# Minibinder design against a Campylobacter ureolyticus DUF3137 domain-containing protein

Target sequence: MKFKGKIFNARLKKEFDSKVLITNLGIISAKNLKEIKLDSVKFSQNFKVFSSDLTKAFYILNPVFIERLESLVGDKKADILLYKDEILIILDNKIDSLEPNLFKKITSLDTQEFTDQIQSFEKLIKFLRLS

Starting binder, 85 residues: MKFSKKEQKIIKKALKHAKKQAKKVKKLRTEEGIVVVDVDEYDDDEDKEDLYLFLLLLIKLVKAIRDGKFTPKTILSLAKEVLLP

Co-folded model of the target and the binder:
Amino acid sequence: MKFKGKIFNARLKKEFDSKVLITNLGIISAKNLKEIKLDSVKFSQNFKVFSSDLTKAFYILNPVFIERLESLVGDKKADILLYKDEILIILDNKIDSLEPNLFKKITSLDTQEFTDQIQSFEKLIKFLRLS
Amino acid sequence: MKFSKKEQKIIKKALKHAKKQAKKVKKLRTEEGIVVVDVDEYDDDEDKEDLYLFLLLLIKLVKAIRDGKFTPKTILSLAKEVLLP
Repeated sequence: MKFKGKIFNARLKKEFDSKVLITNLGIISAKNLKEIKLDSVKFSQNFKVFSSDLTKAFYILNPVFIERLESLVGDKKADILLYKDEILIILDNKIDSLEPNLFKKITSLDTQEFTDQIQSFEKLIKFLRLS
Repeated sequence: MKFSKKEQKIIKKALKHAKKQAKKVKKLRTEEGIVVVDVDEYDDDEDKEDLYLFLLLLIKLVKAIRDGKFTPKTILSLAKEVLLP
């Protein structure tokens, strides 16, 4: 199994007693979680949402959270887990298996892309810590 | 306390990647409990559960490096926490 991407982790300084999993990458298991259907058709076309507590998941998945999450993820695939006092994001880089040069590319140290992703994550974390 | 061959492989890979990432993590904003790890290559015939365990152990090891607690005792404790819950 191949993986190239980034892992973001942060403390939220508050605790969730339920799991919320947002996924279209499929690395984090949804075992023992129930699927939630959101009102947002656009978001639901791209992500599935699972939780152990449906009511708390709806509070977390408000329009601001979704906007900031989408800004971080862009057109890439990701798994996002909220549990206890932490958020974990596994962000996949798109890998085009039809182009061997892209497939074998060594990681680009694009300082600006990395900086932008960190800034987007920080905005997401600030929102989660205030709400 | 003995790890299987599969678990030992996960530990070795996570340690290799964590040491590589240590050069990059020094520039991150760690004061707010934020850690970002860039995985430039993971290529193995393992299933996605093993990939998840690798990623989870990797982030914990990077945190240990950030905190100045990257010792054999801490590495063993983190490996147990992830692989032998």

The site runs along the target's N-terminal strand, from M1 to R11. The binder's two strands pair with it through backbone hydrogen bonds. Binder helix 2 lies against the target's F3, I7, I27, I28 and I90, while binder I34 and V36 meet the target's F121, F8 and F114. At the rim, binder R29, E32 and K63 form salt bridges with the target's E122, R129 and E86, respectively.

All structures and changes in binding described here come from computation, not experiment. Each round is compared with the baseline, the best design so far, which is initially the starting binder.

## The charged rim and the hydrophobic face

Round 1 makes the loop substitution E32Y, and the predicted consequence is preserved binding. The glutamate has a salt bridge and a backbone hydrogen bond to the target's R129. Tyrosine instead rests against the target's I125 and R129, and its backbone bonds to R11 as binder G33 stops doing so. The new contacts may offset the lost ones. The baseline stays.

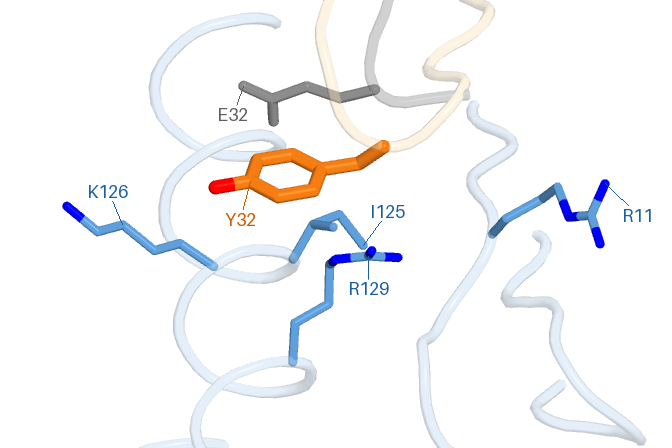
E32Y, with the old side chain in gray, the new one in orange and target residues R11, I125, K126 and R129 in blue. In every panel, a dashed line is a polar contact in that particular model; the discussion ignores those that don't recur across predictions.

In round 2, the L28I, V39K and K63L variant is set against the baseline, and its predicted binding is far inferior. No reliable placement on the target emerges. In the baseline, binder L28 touches the target's F114, V39 covers F3 and pairs with G5, and K63 bonds to N9 and E86. A charge beside the target's F3 is a plausible liability, but the three substitutions cannot be separated. None is kept.

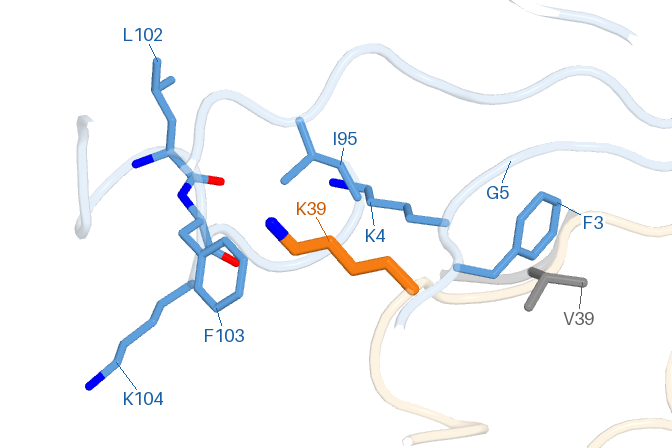
V39K laid onto the baseline pose, near target F3, K4, G5 and F103.

Round 3 combines E32Q, L55F and L58I, which together are expected to weaken binding. Glutamine keeps the backbone bond to the target's R129 but lacks the charge for the salt bridge. In helix 2, F55 meets the same target residues as the leucine (F3, I7, I27 and I90), and I58 loses a marginal contact with I7. Binder E41 gains a salt bridge to the target's K2, while Y42, D43 and K48 lose packing near the target's N terminus. The larger ring may disturb the fit, though it is not tested alone. The set is dropped.

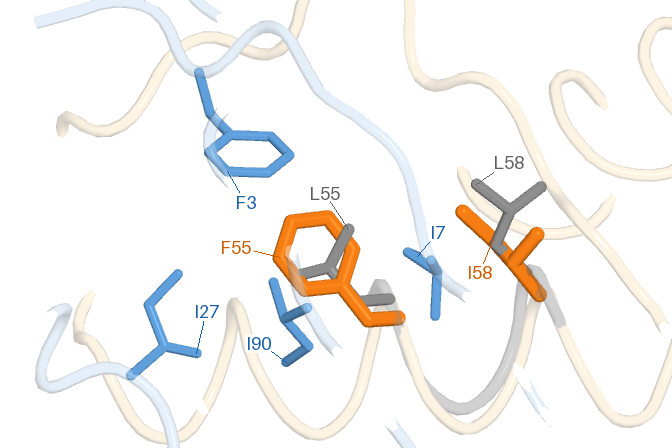
L55F and L58I with target F3, I7, I27 and I90.

Round 4's R29E, V36L and Y52R likely make a much looser binder. Reversing the charge at binder position 29 removes the salt bridge to the target's E122. L36 still touches the target's F8 but trades F114 for I118. In place of a ring covering the target's I27 and I28, R52 contacts I27 and bonds to the backbone of G26 and I27. Lost charge pairing and altered packing could both contribute, and the baseline stands.

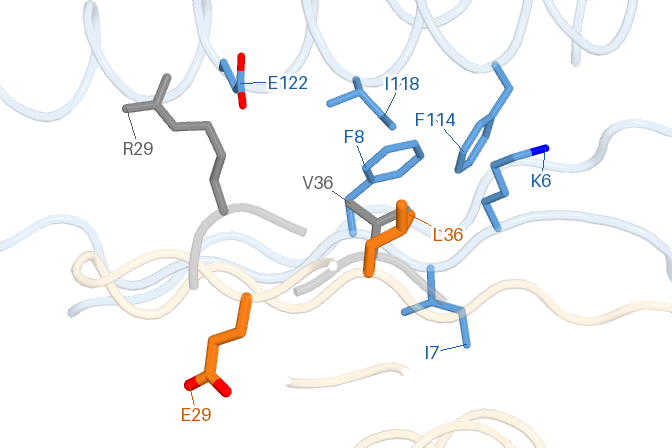
V36L and R29E with target F8, F114, I118 and E122.

## The paired strands and their neighbors

The computed consequence of D44L, in round 5, is essentially unchanged binding. This strand 2 residue holds the target's M1 through a backbone hydrogen bond, which leucine makes just as aspartate does. That probably explains the tolerance, even though binder Y42 loses its packing against the target's F3. D44 stays.

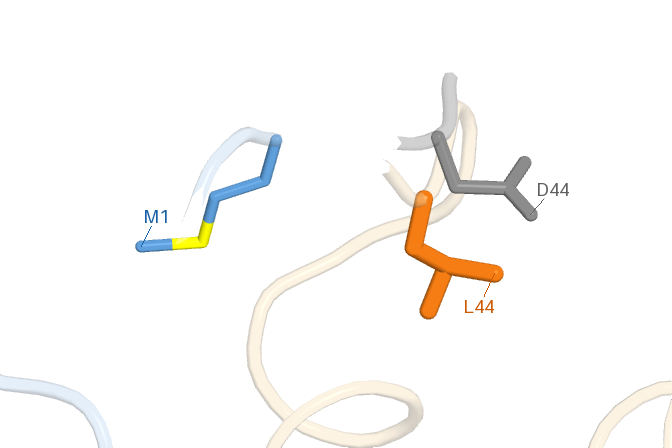
D44L beside target M1.

Round 6 compares K63N with the baseline and finds its predicted binding indistinguishable. Asparagine retains the hydrogen bond from helix 2 to the target's N9 but gives up the salt bridge to E86. That ion pair appears to add little, as is common where water competes for the charges. K63 is retained.

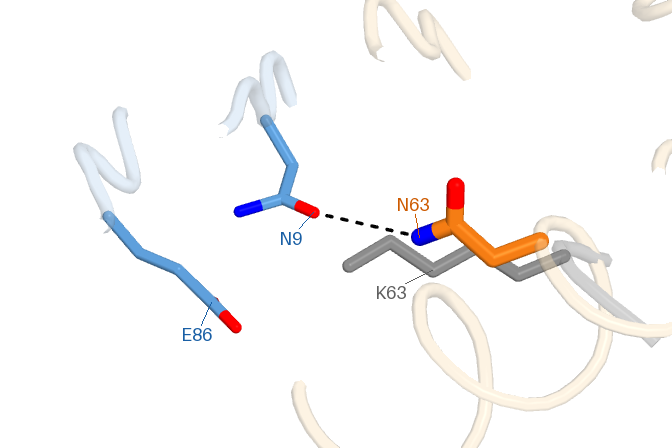
K63N with target N9 and E86.

V37F, in round 7, is predicted to leave binding much as it is. The backbone bond from strand 1 to the target's I7 persists, and the ring now also lies against I7. Binder V36 gains the target's I118 and F121, while D38 loses K6 and L55 loses I7. The added bulk seems to redistribute packing for no net gain, and it is not adopted.

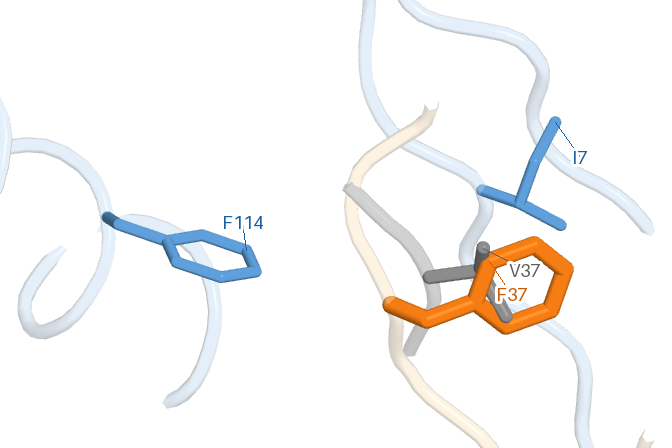
V37F with target I7 and F114.

Round 8's I34M likely makes the binder far looser. The isoleucine sits against the target's F121, whereas methionine meets A10 and F103. The binder shifts, and its V36 comes away from the target's F114. Both side chains are hydrophobic, so shape may be what counts: isoleucine is branched and favors strands, while methionine is long and flexible. I34 stays.

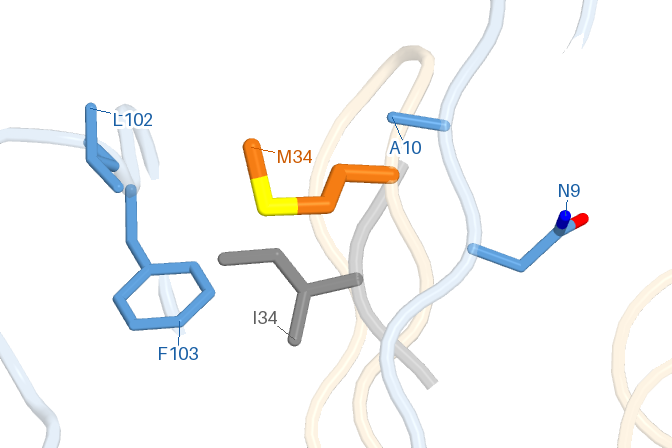
I34M near target N9, A10, L102 and F103, with the baseline binder laid onto the new pose.

Round 9 brings together E32Y, I34R and K63R, with sharply weakened binding as the predicted consequence. The modelled complex is too uncertain to yield contacts. E32Y is tolerated alone and K63R keeps its charge, so suspicion falls on I34R, which puts a charged group where the baseline meets the target's F121. That remains an inference, and all three are discarded.

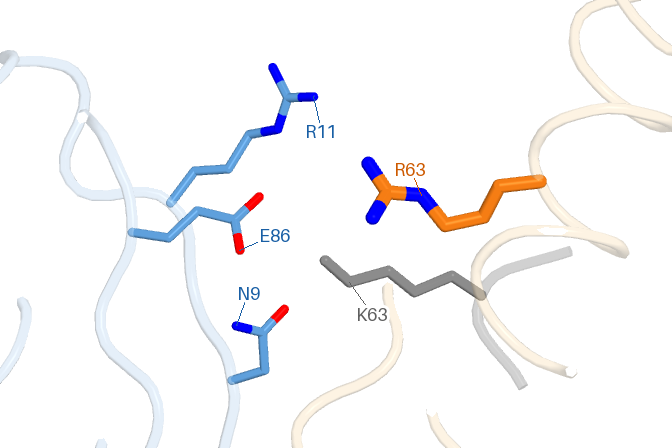
K63R laid onto the baseline pose, near target N9, R11 and E86.

In round 10, the E32N, V39Y and D45S variant is computed to bind far less well than the baseline. It has no dependable pose. Asparagine cannot reproduce binder E32's salt bridge with the target's R129, and D45 has only a glancing contact with M1 to lose. Tyrosine may be too large where binder V39 fits against the target's F3, though nothing isolates it. The baseline is unchanged.

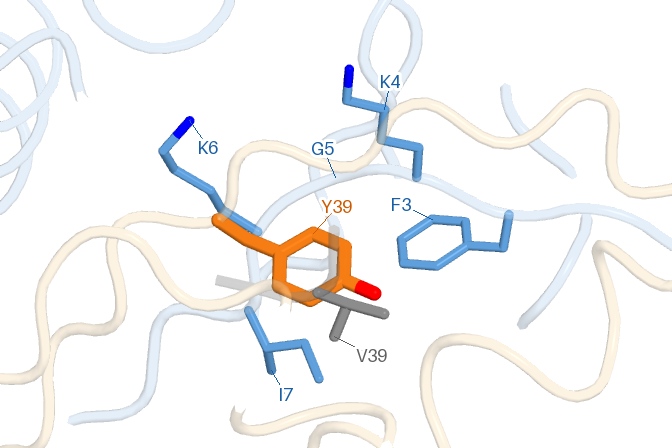
V39Y laid onto the baseline pose, along target F3 through I7.

## Helix 2 and strand 1

Round 11 applies D45S, Y52D and I59T, which are predicted to weaken binding greatly. S45, like the aspartate, only grazes the target's M1. D52 scarcely reaches the target's I27, where the tyrosine covers both I27 and I28, and T59 contacts L88 instead of N9. Binder K63 loses its bond to the target's N9, and D67 gains a salt bridge to R11, although R66 brings a like charge near that same arginine. A short acid replacing the ring on a hydrophobic patch is a plausible cause. Nothing is carried forward.

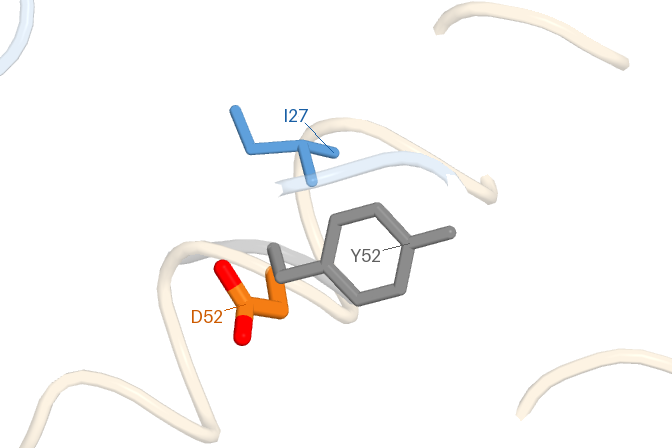
Y52D beside target I27, with the baseline binder laid onto the new pose.

E32G, I34A and Y52F, in round 12, likely give a much looser binder, and its position on the target is unresolved. Glycine removes the side chain that pairs with the target's R129, and alanine removes most of the one that meets F121. Phenylalanine keeps the ring at binder position 52, so this round says little about the tyrosine's hydroxyl. The set is rejected.

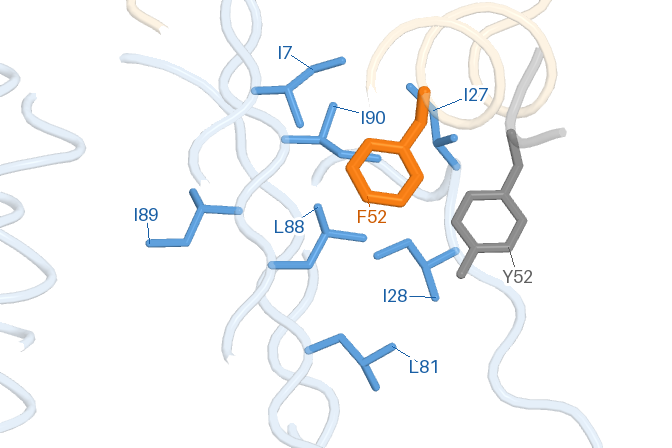
Y52F laid onto the baseline pose, near target I27, I28, L81, L88 and I90.

The predicted consequence of round 13's V37S, E41H and K63Q is a large loss of binding. No trustworthy complex is obtained. In the baseline, binder V37 pairs with the target's I7, E41 brushes F3, and K63 bonds to N9 and E86. Since K63N is tolerated, glutamine seems a less likely cause than a polar serine beside the target's I7, but E41H cannot be excluded. The baseline holds.

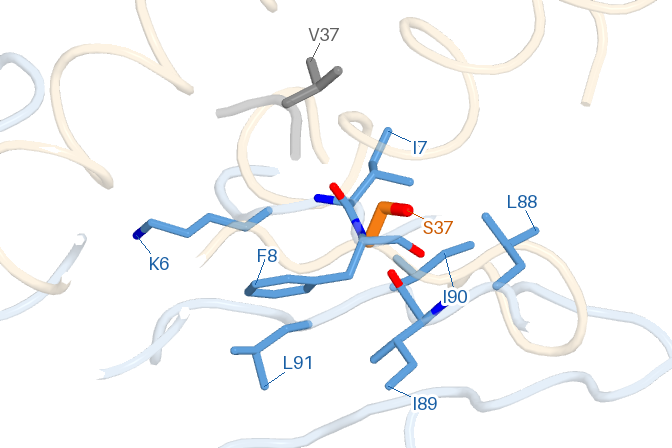
V37S laid onto the baseline pose, near target K6, I7, F8 and I90.

Round 14 sets V36P against the baseline, and its expected binding is far inferior, with no clear docking position. The valine contacts the target's F8 and F114 and sits between binder V35 and V37, which pair with the target's N9 and I7. Proline lacks an amide hydrogen and restricts the backbone, so it probably distorts this stretch of strand. V36 stays.

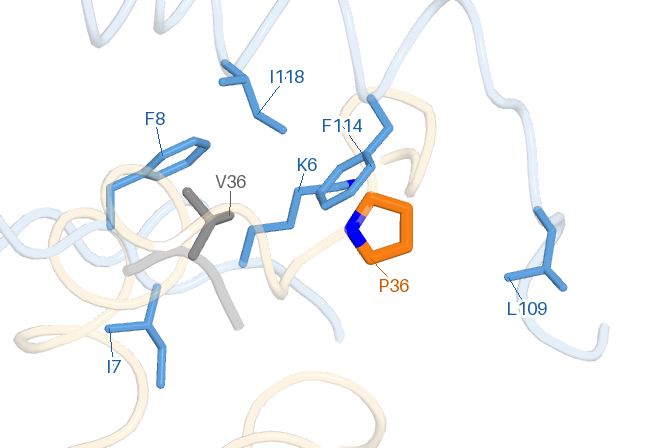
V36P laid onto the baseline pose, near target I7, F8, F114 and I118.

## The acidic loop and the adjoining strands

In round 15, D45E is predicted to leave binding about where it is. Either acid makes only slight contact with the target's M1, so lengthening this loop side chain while keeping its charge changes little at the interface. D45 is retained.

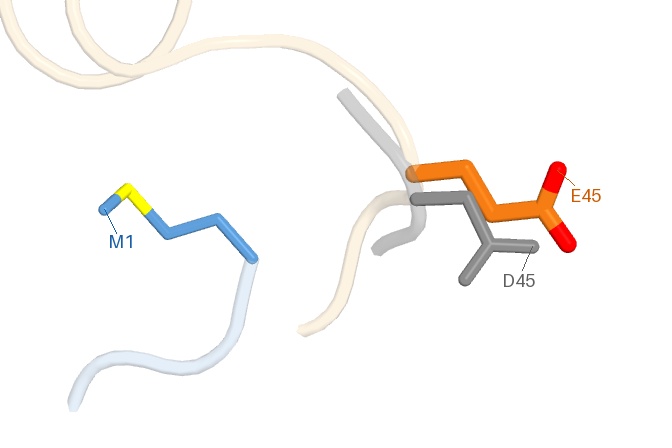
D45E beside target M1.

Round 16's T30S, V37A and D47S likely make a tighter binder. Binder position 30 has no stable target contact before or after, A37 keeps the backbone bond to the target's I7, and S47 loses a faint contact with M1. Binder Y52 gains the target's I90, while K63 releases N9 and E86. A small nonpolar residue at position 37 might let helix 2 settle differently, but no substitution can be credited individually. All three enter the baseline.

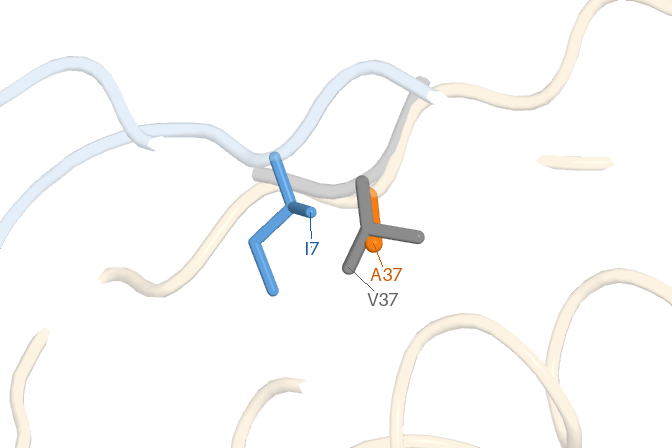
V37A beside target I7.

Round 17 adds D43Y to this new baseline, and the computed consequence is greatly weakened binding, without a credible pose. The aspartate lies against the target's K2, between binder Y42 and D44, which pair with the target's F3 and M1. A small acid may suit the neighboring lysine better than a bulky neutral ring, although that contact is packing and not a salt bridge. D43 stays.

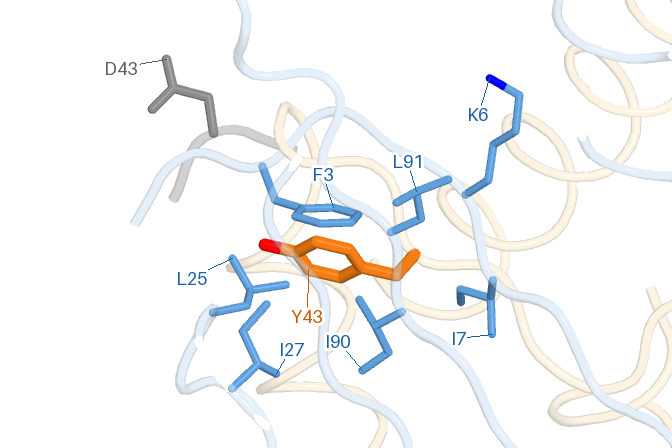
D43Y laid onto the baseline pose, with target F3, K6, I7 and I27 among the residues drawn.

In round 18, the A37N, D45P and L58M variant meets the baseline and is predicted to be far inferior. Its placement is too doubtful to interpret. Asparagine puts a polar group in the strand that pairs with the target's I7, proline constrains the loop near M1, and methionine replaces a leucine at the fringe of I7. Any of these could contribute, and none is kept.

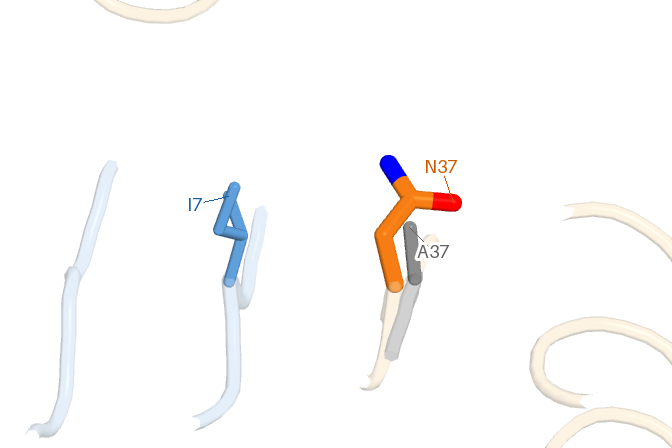
A37N beside target I7.

What E46G does in round 19 is strengthen predicted binding. Glutamate and glycine alike only skim the target's M1, so the contacts do not explain the gain. Glycine may ease the turn into helix 2, or relieve repulsion within the binder's acidic loop. The substitution is kept.

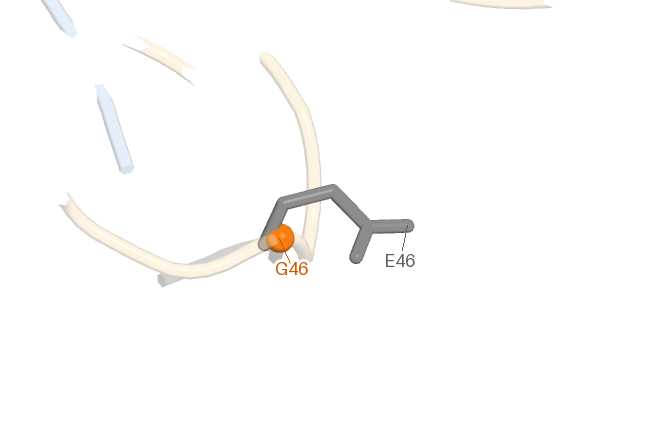
E46G, with no target residue close enough to be drawn.

## The complex as a whole

The best design carries T30S, V37A, D47S and E46G. It is predicted to bind far better than the starting binder, with a confidently modelled interface.

Its sequence: MKFSKKEQKIIKKALKHAKKQAKKVKKLRSEEGIVVADVDEYDDDGSKEDLYLFLLLLIKLVKAIRDGKFTPKTILSLAKEVLLP

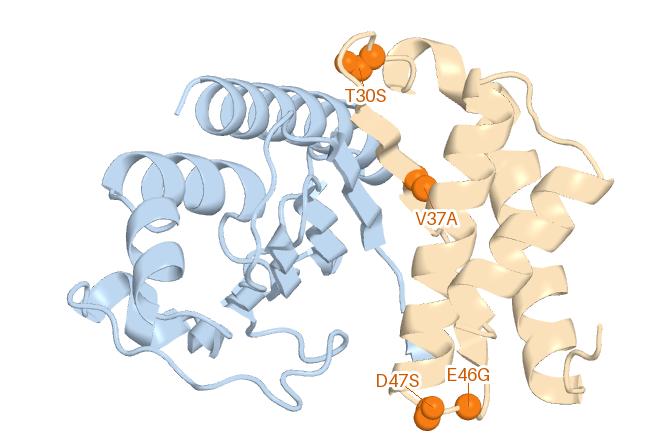
The whole final complex, with the target in pale blue, the binder in pale orange and side chains that differ from the start as orange spheres.

## What this target wants from a binder

The predictions favor an intact strand pairing, with the backbones of binder V35, A37, V39, Y42 and D44 bonded to the target's N9, I7, G5, F3 and M1, respectively. Around it they favor well-fitted hydrophobic side chains: branched I34 against the target's F121, V36 against F8 and F114, and V39 against F3. On helix 2, aliphatic L51, L55 and I59 and aromatic Y52 cover the target's M1, F3, I7, I27, I28 and I90. The evidence for V39 and these helix positions comes only from contacts and combined substitutions.

Binder position 37 accommodates alanine, valine or phenylalanine, while polar residues there appear only in much weaker combinations. The modelled rim is more forgiving: E32Y and K63N each give up a salt bridge at little cost, and positions 44 and 45 tolerate the single substitutions tried. In the loop before helix 2, the predictions favor glycine at 46, and the best design also carries serine at 47.

The clearest things to avoid are methionine at binder position 34, proline at 36 and tyrosine at 43, each predicted to be very costly alone. With less certainty, the predictions also argue against charged residues at 34, 39 and 52, where the binder meets the target's hydrophobic surface.